A nanobody against electron transfer flavoprotein regulatory factor 1

The binder covers a helical face of electron transfer flavoprotein regulatory factor 1, where aromatic and aliphatic side chains lie among lysines and glutamates. None of these nanobodies has been made or tested, so every structure and binding outcome is a prediction.

Target sequence: MKMANSLRGEVLKLYKNLLYLGRDYPKGADYFKKRLKNIFLKNKDVKNPEKIKELIAQGEFVMKELEALYFLRKYRAMKQRYYSDTNKTN

Starting nanobody: QVQLQESGGGLVQPGGSLTLSCAASGYTSSITMYGWFRQAPGKENEGVAAITVSGGATTYADSVKGRFTISRDNAKDTVYLRMNSLKPEDTAIYYCASAESRRPGRIDRVYWGQGTQVTVSS

Predicted structure:
């Protein structure tokens, strides 16, 4: 159903960002993608703008949690290549 | 030029508490996360805790979860690690780090502090 154009754009941006971050998920990209798709489909018919904003905020917090997790894991996982990666992007 | 300076390390008895501080200066708008890492003698570097600049999301290594708390004072550009219920296994040099990122999920650069020693011993 209809949402304000700004909310629809925010939902799409969130979905795309979560897909991208899920590429490095510990259980694998396909596992994350499947669960992400199911969650978004389950909520596709939510119409209350305030509920939609809450769902967006929850998704954005998950994004931040994933980024923090990857920061801690990247350094631990890349310890064996420490000197080659401390001055470069991955 | 991003600079990180840790403080608050020292000698503490098992079961004790200690709070580390990390003063940061020379920020760019691309700094998105701060973290604490540690290296014990003869061991590999371990990520301990991280916090995001936006949203304040936190994550912890399993070995410290429930005992350590990372926090950040936005007004002072200072990151803290409150360490409770300290164990001899927590003995290490603790390093503050900041991550520069221009895209979600990509760390472009990591800046490191000099480290501060924490020793947990009777």
């Amino acid at each position: 159903m209809k949402m304000a154009n700004s909310l629809r754009g925010e939902v799409l941006k969130l979905y795309k960002n979560l897909l991208y971050l899920g590429r490095d998920y510990p259980k694998g990209a396909d596992y994350f993608k499947k669960r992400l798709k199911n969650i978004f489909l389950k909520n596709k018919d939510v119409k209350n703008p305030e509920k939609i904003k809450e769902l967006i905020a929850q998704g954005e917090f998950v994004m931040k949690e994933l980024e923090a997790l990857y920061f801690l894991r990247k350094y631990r996982a890349m310890k064996q290549r420490y000197y080659s990666d401390t001055n470069k992007t991955n | 030029q991003v600079q990180l300076q840790e403080s608050g390390g020292g000698l503490v008895q098992p079961g004790g508490s200690l709070t580390l501080s990390c003063a940061a200066s020379g920020y760019t708008s691309s700094i998105t996360m701060y973290g604490w890492f540690r290296q014990a003698p003869g061991k590999e570097n371990e990520g301990v805790a991280a916090i995001t600049v936006s949203g304040g999301a936190t994550t912890y290594a399993d070995s410290v979860k429930g005992r350590f708390t990372i926090s950040r004072d936005n007004a002072k550009d200072t990151v803290y690690l409150r360490m409770n219920s300290l164990k001899p296994e927590d003995t290490a040099i603790y390093y503050c780090a900041s991550a520069e990122s221009r895209r979600p999920g990509r760390i472009d650069r990591v800046y490191w502090g000099q480290g501060t020693q924490v020793t947990v011993s009777s």

Residues are numbered sequentially along each chain, without an antibody numbering scheme. Each mutant is built from and compared with the reference, the best design so far.

1. Binder Ala57, in CDR2, rests against target Phe61, Lys64 and Glu65. True or false: A57G would boost predicted affinity? False; it goes down. The mutant has no reliable docked position, perhaps because glycine removes a useful methyl group and loosens the backbone.

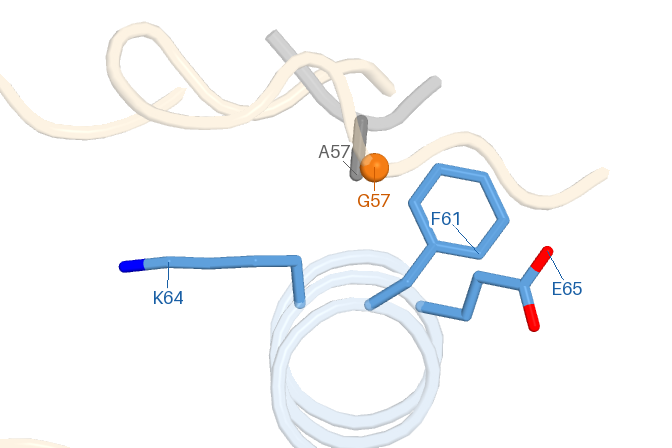
A57G beside target Phe61, Lys64 and Glu65, with the old side chain gray, the new one orange and target residues blue. Only one of the repeated predictions is pictured each time, with dashes for its possible hydrogen bonds; the text goes by what most predictions agree on, which may be fewer bonds.

2. Binder Asp108, in CDR3, makes no lasting contact with the target. Does predicted binding rise after D108S? No, it stays about flat. Serine finds no partner either, so this charge seems to matter little, and the reference stands.

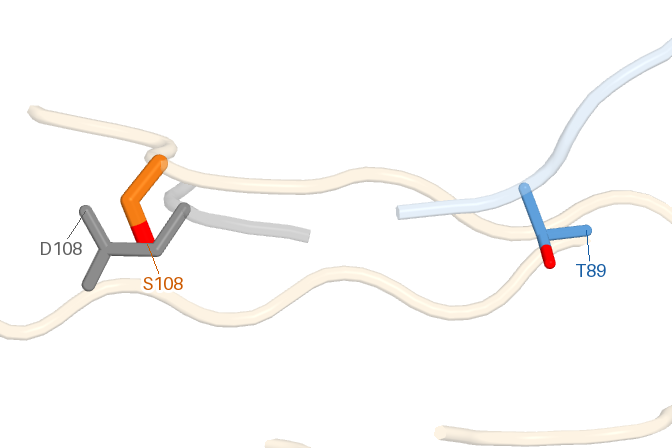
D108S, with target Thr89.

3. Binder Ala50, in CDR2, sits against target Ala68 and Leu72. Is A50G predicted to enhance affinity, reduce it or be neutral? Roughly neutral. Glycine only grazes those residues, suggesting that the methyl adds little. Alanine stays.

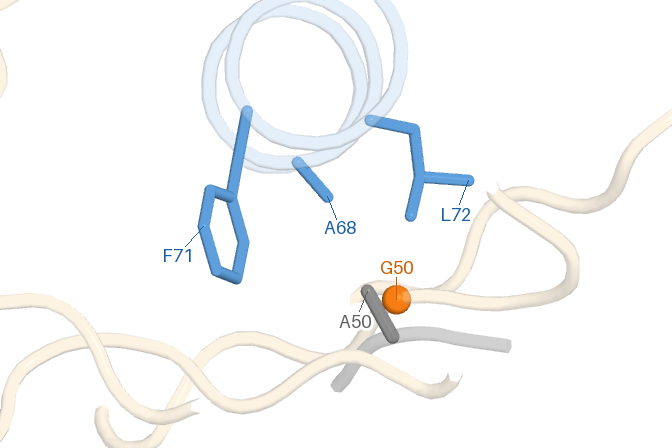
A50G near target Ala68, Phe71 and Leu72.

4. Binder Thr59, in CDR2, lies on target Ala68, Leu69 and Leu72. What's the verdict on T59N? Favourable: predicted binding improves. Asparagine gives up Leu72, keeps Ala68 and Leu69, and hydrogen-bonds to the backbone of target Glu65. Its amide probably reaches where the shorter threonine cannot. T59N enters the reference.

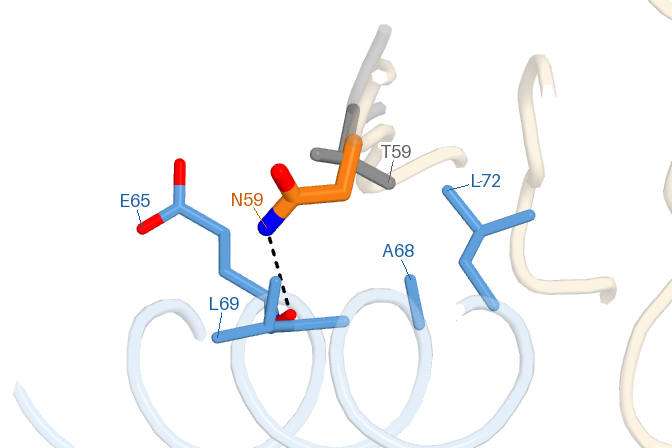
T59N beside target Glu65, Ala68, Leu69 and Leu72.

5. Binder Gly55, in CDR2, just brushes target Phe61 and Lys64. True or false: with G55D, modelled binding falls short of the reference? True, by a long way. No convincing complex forms. A carboxylate may be unwelcome beside the ring of Phe61 and the negative charge of target Glu60.

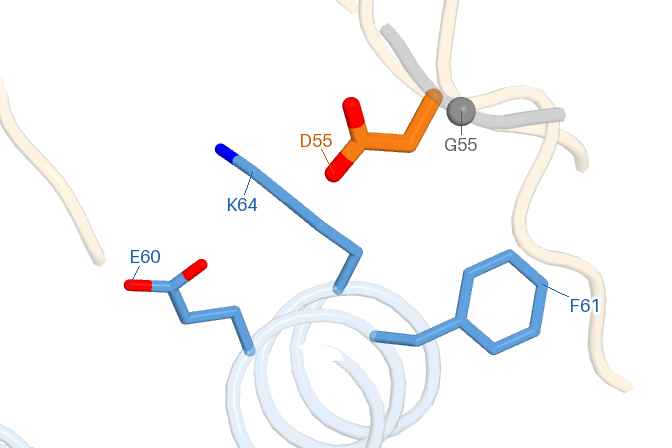
G55D near target Glu60, Phe61 and Lys64.

6. Return to binder Ala50, against target Ala68 and Leu72. Any predicted benefit from A50Y? None; it is a severe liability. The mutant finds no dependable fit, most likely because a ring cannot squeeze in so close to the helix.

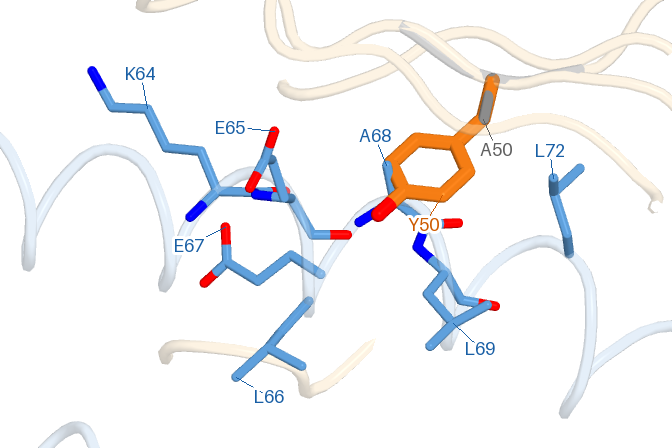
A50Y laid onto the reference pose, with target Ala68, Leu72 and their neighbours.

7. Binder Ala57 still meets target Phe61, Lys64 and Glu65. True or false: A57L would raise computed affinity? False; it drops sharply, and the docking becomes uncertain. Since glycine also loses, the space seems suited to a methyl group and little more.

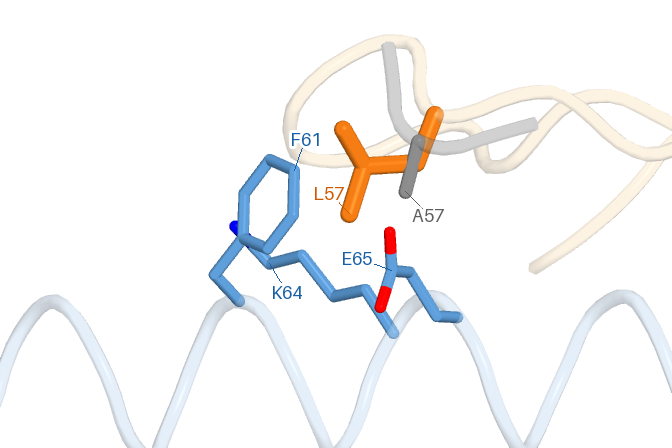
A57L beside target Phe61, Lys64 and Glu65.

8. Binder Met33, in CDR1, leans on target Glu67 and Phe71. Does modelled binding rise after M33I? No, it falls. Isoleucine keeps Phe71 but trades Glu67 for Ala68, and binder Ile107 loses its hold on Phe71. Branching may disturb packing that flexible methionine accommodates.

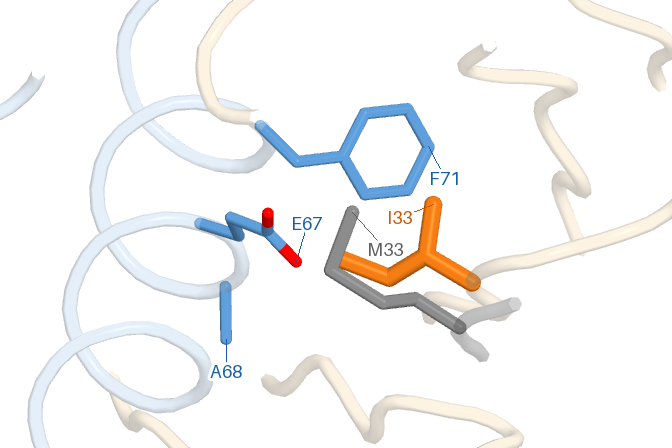
M33I with target Glu67, Ala68 and Phe71.

9. Binder Ala50 touches target Ala68 and Leu72, binder Ala57 touches Phe61, Lys64 and Glu65, and binder Ala99, in CDR3, touches Phe71. How would you classify A50L, A57V and A99M together? Strongly affinity-reducing, by prediction. No credible arrangement emerges. Crowding is plausible, since each edit adds bulk, but this mutant cannot apportion the blame.

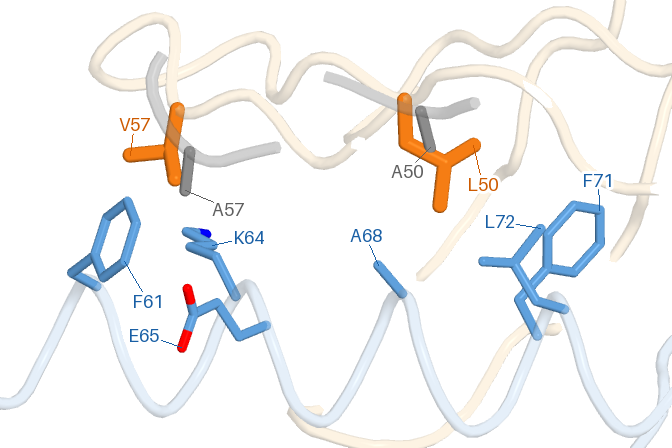
A57V and A50L with target Phe61, Lys64, Glu65, Ala68, Phe71 and Leu72.

10. Binder Gly35, in CDR1, is barely within reach of target Phe71. What's the verdict on G35E? Unfavourable, with much weaker predicted binding. The nanobody has no clear placement. Glutamate probably forces both bulk and charge into a tight, nonpolar spot.

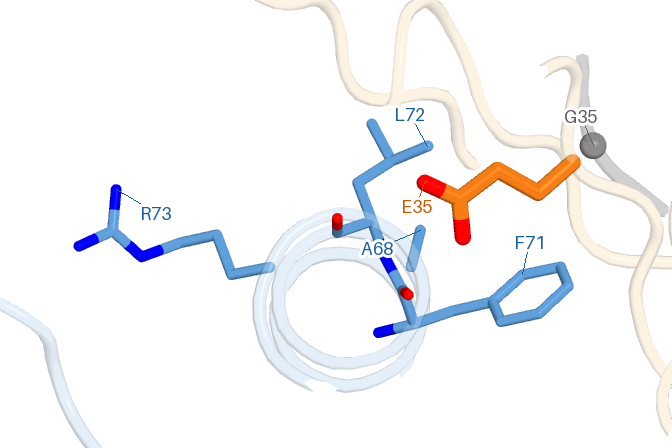
G35E laid onto the reference pose, near target Ala68, Phe71, Leu72 and Arg73.

11. Binder Thr52, in CDR2, rests on target Lys64. True or false: with T52D, the nanobody is no longer expected to bind as well? True, it is expected to bind far less well, with no trustworthy pose. A neighbouring lysine does not guarantee a salt bridge: aspartate may be partly buried here, or repelled by target Glu67.

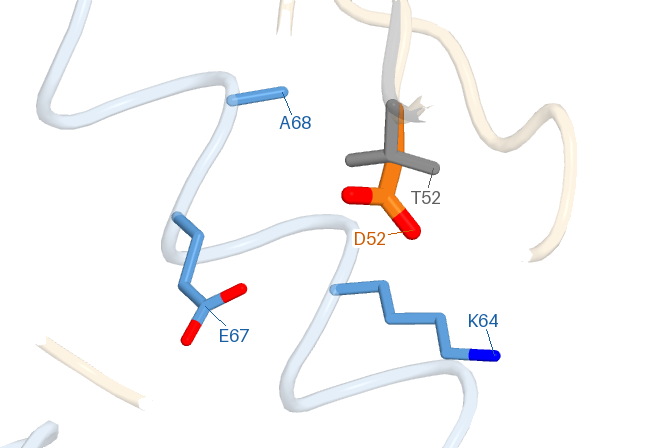
T52D laid onto the reference pose, near target Lys64, Glu67 and Ala68.

12. In the reference, binder Pro104 of CDR3 only skims target Tyr20, Leu21 and Glu67. Any binding benefit from P104I? Yes, a predicted benefit. Isoleucine settles against target Asn17, Tyr20 and Leu21, apparently covering a largely hydrophobic patch that proline leaves underused. P104I joins T59N in the reference.

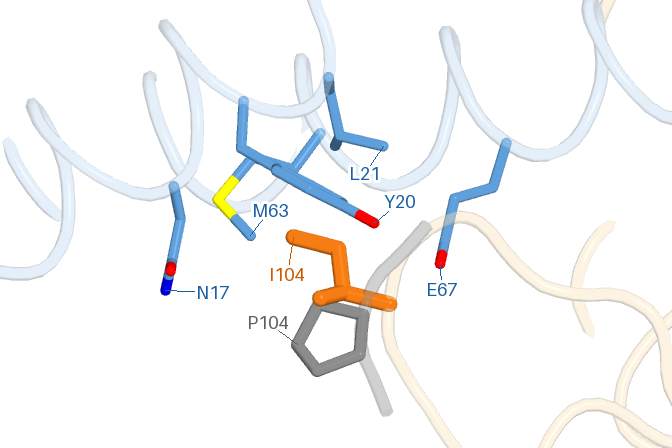
P104I with target Asn17, Tyr20, Leu21, Met63 and Glu67.

13. Consider binder Ala50 again, facing target Ala68 and Leu72. True or false: A50L alone would boost predicted affinity? False; it plunges, and no reliable complex appears. This edit could by itself account for mutant 9. With glycine tolerated and both leucine and tyrosine rejected, size looks like the constraint.

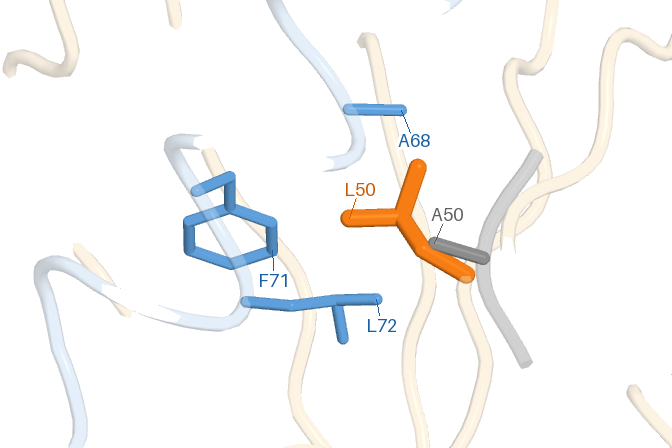
A50L beside target Ala68, Phe71 and Leu72.

14. Binder Gly35 grazes target Phe71, binder Asn59 bonds to the Glu65 backbone and lies on Ala68 and Leu69, and binder Arg109 has no stable partner. Does computed binding rise after G35L, N59Y and R109G? No, it falls steeply, leaving the pose unresolved. Crowding at 35 or 59 and loss of the amide are all plausible, but cannot be separated.

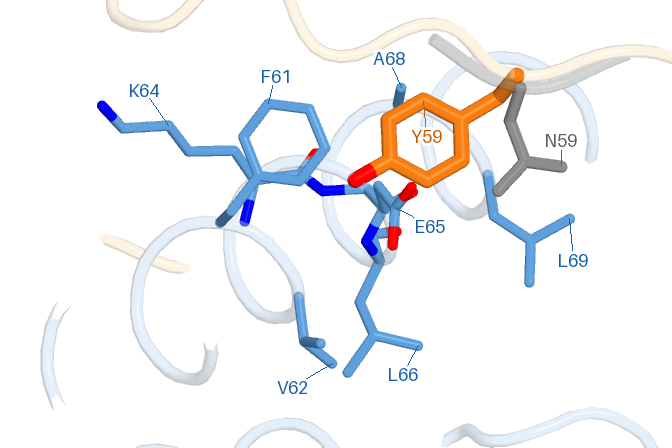
N59Y laid onto the reference pose, with target Glu65, Ala68, Leu69 and their neighbours.

15. Binder Asn59 holds the target's Glu65 backbone, Ala68 and Leu69; in CDR3, Ser101 has no regular contact and Val110 touches target Phe71. Are N59S, S101Y and V110D together enhancing, reducing or neutral? Affinity-reducing, in the model. Ser59 keeps the packing but loses the hydrogen bond, and Asp110 meets target Tyr75 instead of Phe71. Tyr101 bonds to the target's Glu67 backbone and binder Met33 gains Ala68, but these gains seem insufficient. No edit can be singled out.

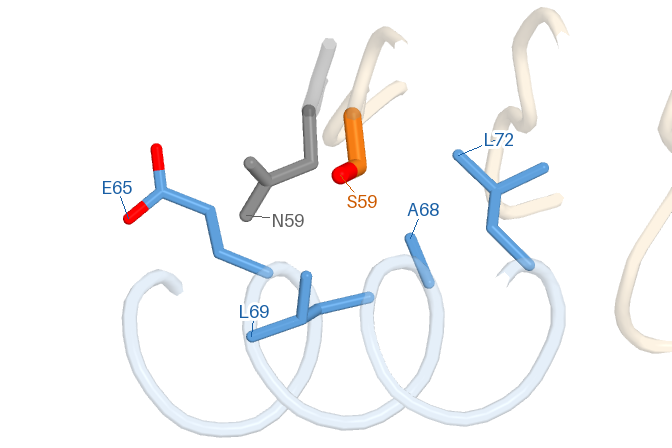
N59S beside target Glu65, Ala68, Leu69 and Leu72.

16. Binder Ser29, in CDR1, has no persistent contact, binder Ser54 hydrogen-bonds to target Lys64, and binder Gly55 brushes Phe61 and Lys64. What's the verdict on S29G, S54D and G55L? Favourable: modelled binding improves. Asp54 lies against Lys64 and forms a salt bridge with it, Leu55 covers target Glu60, Phe61 and Lys64, and Gly29 remains without a partner. Charge pairing and nonpolar packing may both help, though neither is isolated. Leucine's fit suggests that G55D suffered from charge rather than size. All three edits enter the reference.

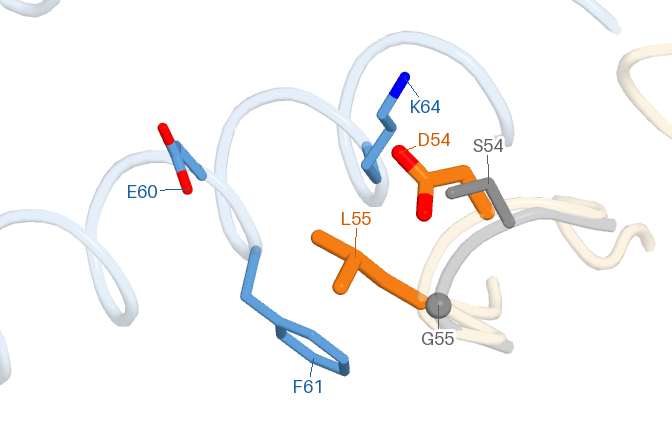
G55L and S54D with target Glu60, Phe61 and Lys64.

17. Binder Thr58 lightly touches target Glu65 and Ala68, binder Ala97 skims Phe71, and binder Ile104 covers Asn17, Tyr20 and Leu21. True or false: T58Y, A97N and I104D leave predicted binding below the reference? True, far below. Tyr58 stays marginal and Asn97 presses on Phe71, while Asp104 loses the patch. The nanobody shifts, breaking the Asp54 salt bridge and parting binder Val110 from Phe71 and binder Trp112 from target Tyr75. Charge at 104 is a likely contributor, though untested alone.

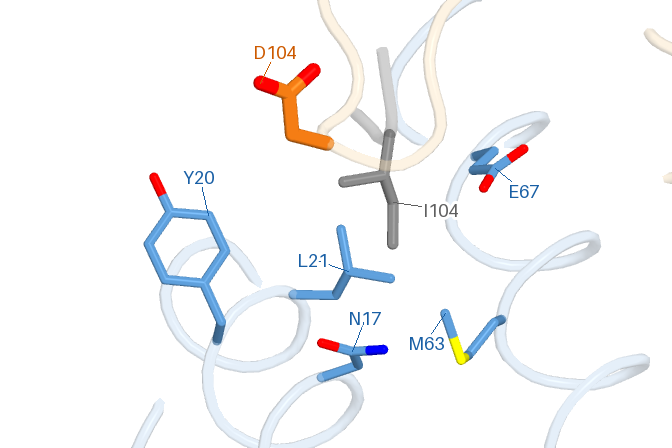
I104D with target Asn17, Tyr20, Leu21, Met63 and Glu67.

18. Binder Asn59 bonds to the target's Glu65 backbone and rests on Ala68 and Leu69. Any predicted benefit from N59D? None; it is a heavy liability. Aspartate touches Ala68, Leu69 and Leu72, but the hydrogen bond disappears, and binder Leu55 loses target Glu60. Although similar in shape to asparagine, a carboxylate cannot donate to a backbone carbonyl, and Glu65 may repel it.

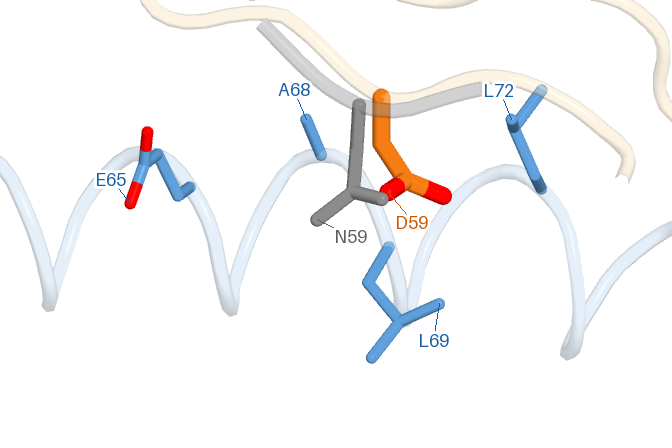
N59D beside target Glu65, Ala68, Leu69 and Leu72.

The best design overall is mutant 16, carrying S29G, S54D, G55L, T59N and P104I. It is predicted to bind far better than the starting nanobody, with moderate confidence in the modelled interface.

Final nanobody: QVQLQESGGGLVQPGGSLTLSCAASGYTGSITMYGWFRQAPGKENEGVAAITVDLGATNYADSVKGRFTISRDNAKDTVYLRMNSLKPEDTAIYYCASAESRRIGRIDRVYWGQGTQVTVSS

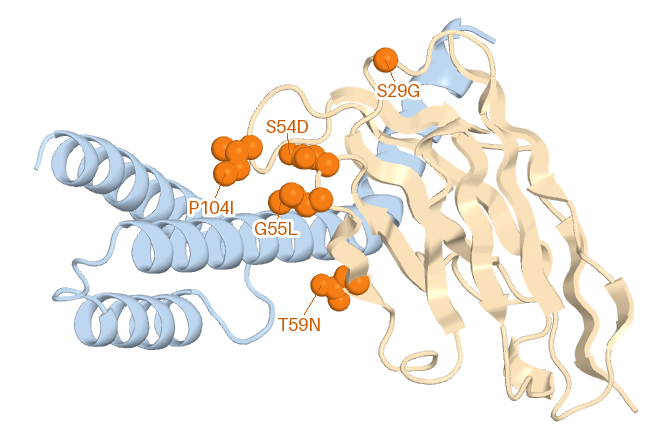
The final complex, with the target pale blue, the binder pale orange and side chains that differ from the start as orange spheres.

What, then, does this target want? The predictions favor nonpolar cover around its Phe71, Leu72 and Tyr75, supplied by binder Met33, Phe37, Ala99, Ile107, Val110 and Trp112. They favor a hydrophobic side chain at binder position 104, facing target Tyr20 and Leu21, and a neutral amide at 59 to reach the Glu65 backbone. Around target Phe61 and Lys64 they favor aspartate at 54 with leucine at 55, a pairing seen only alongside S29G.

Where the binder lies close to the helix, the predictions favor small residues: glycine at 35, alanine or glycine at 50, and alanine at 57. They argue against bulk at those positions, against isoleucine at 33, and against acidic side chains at 35, 52, 55, 59 and probably 104.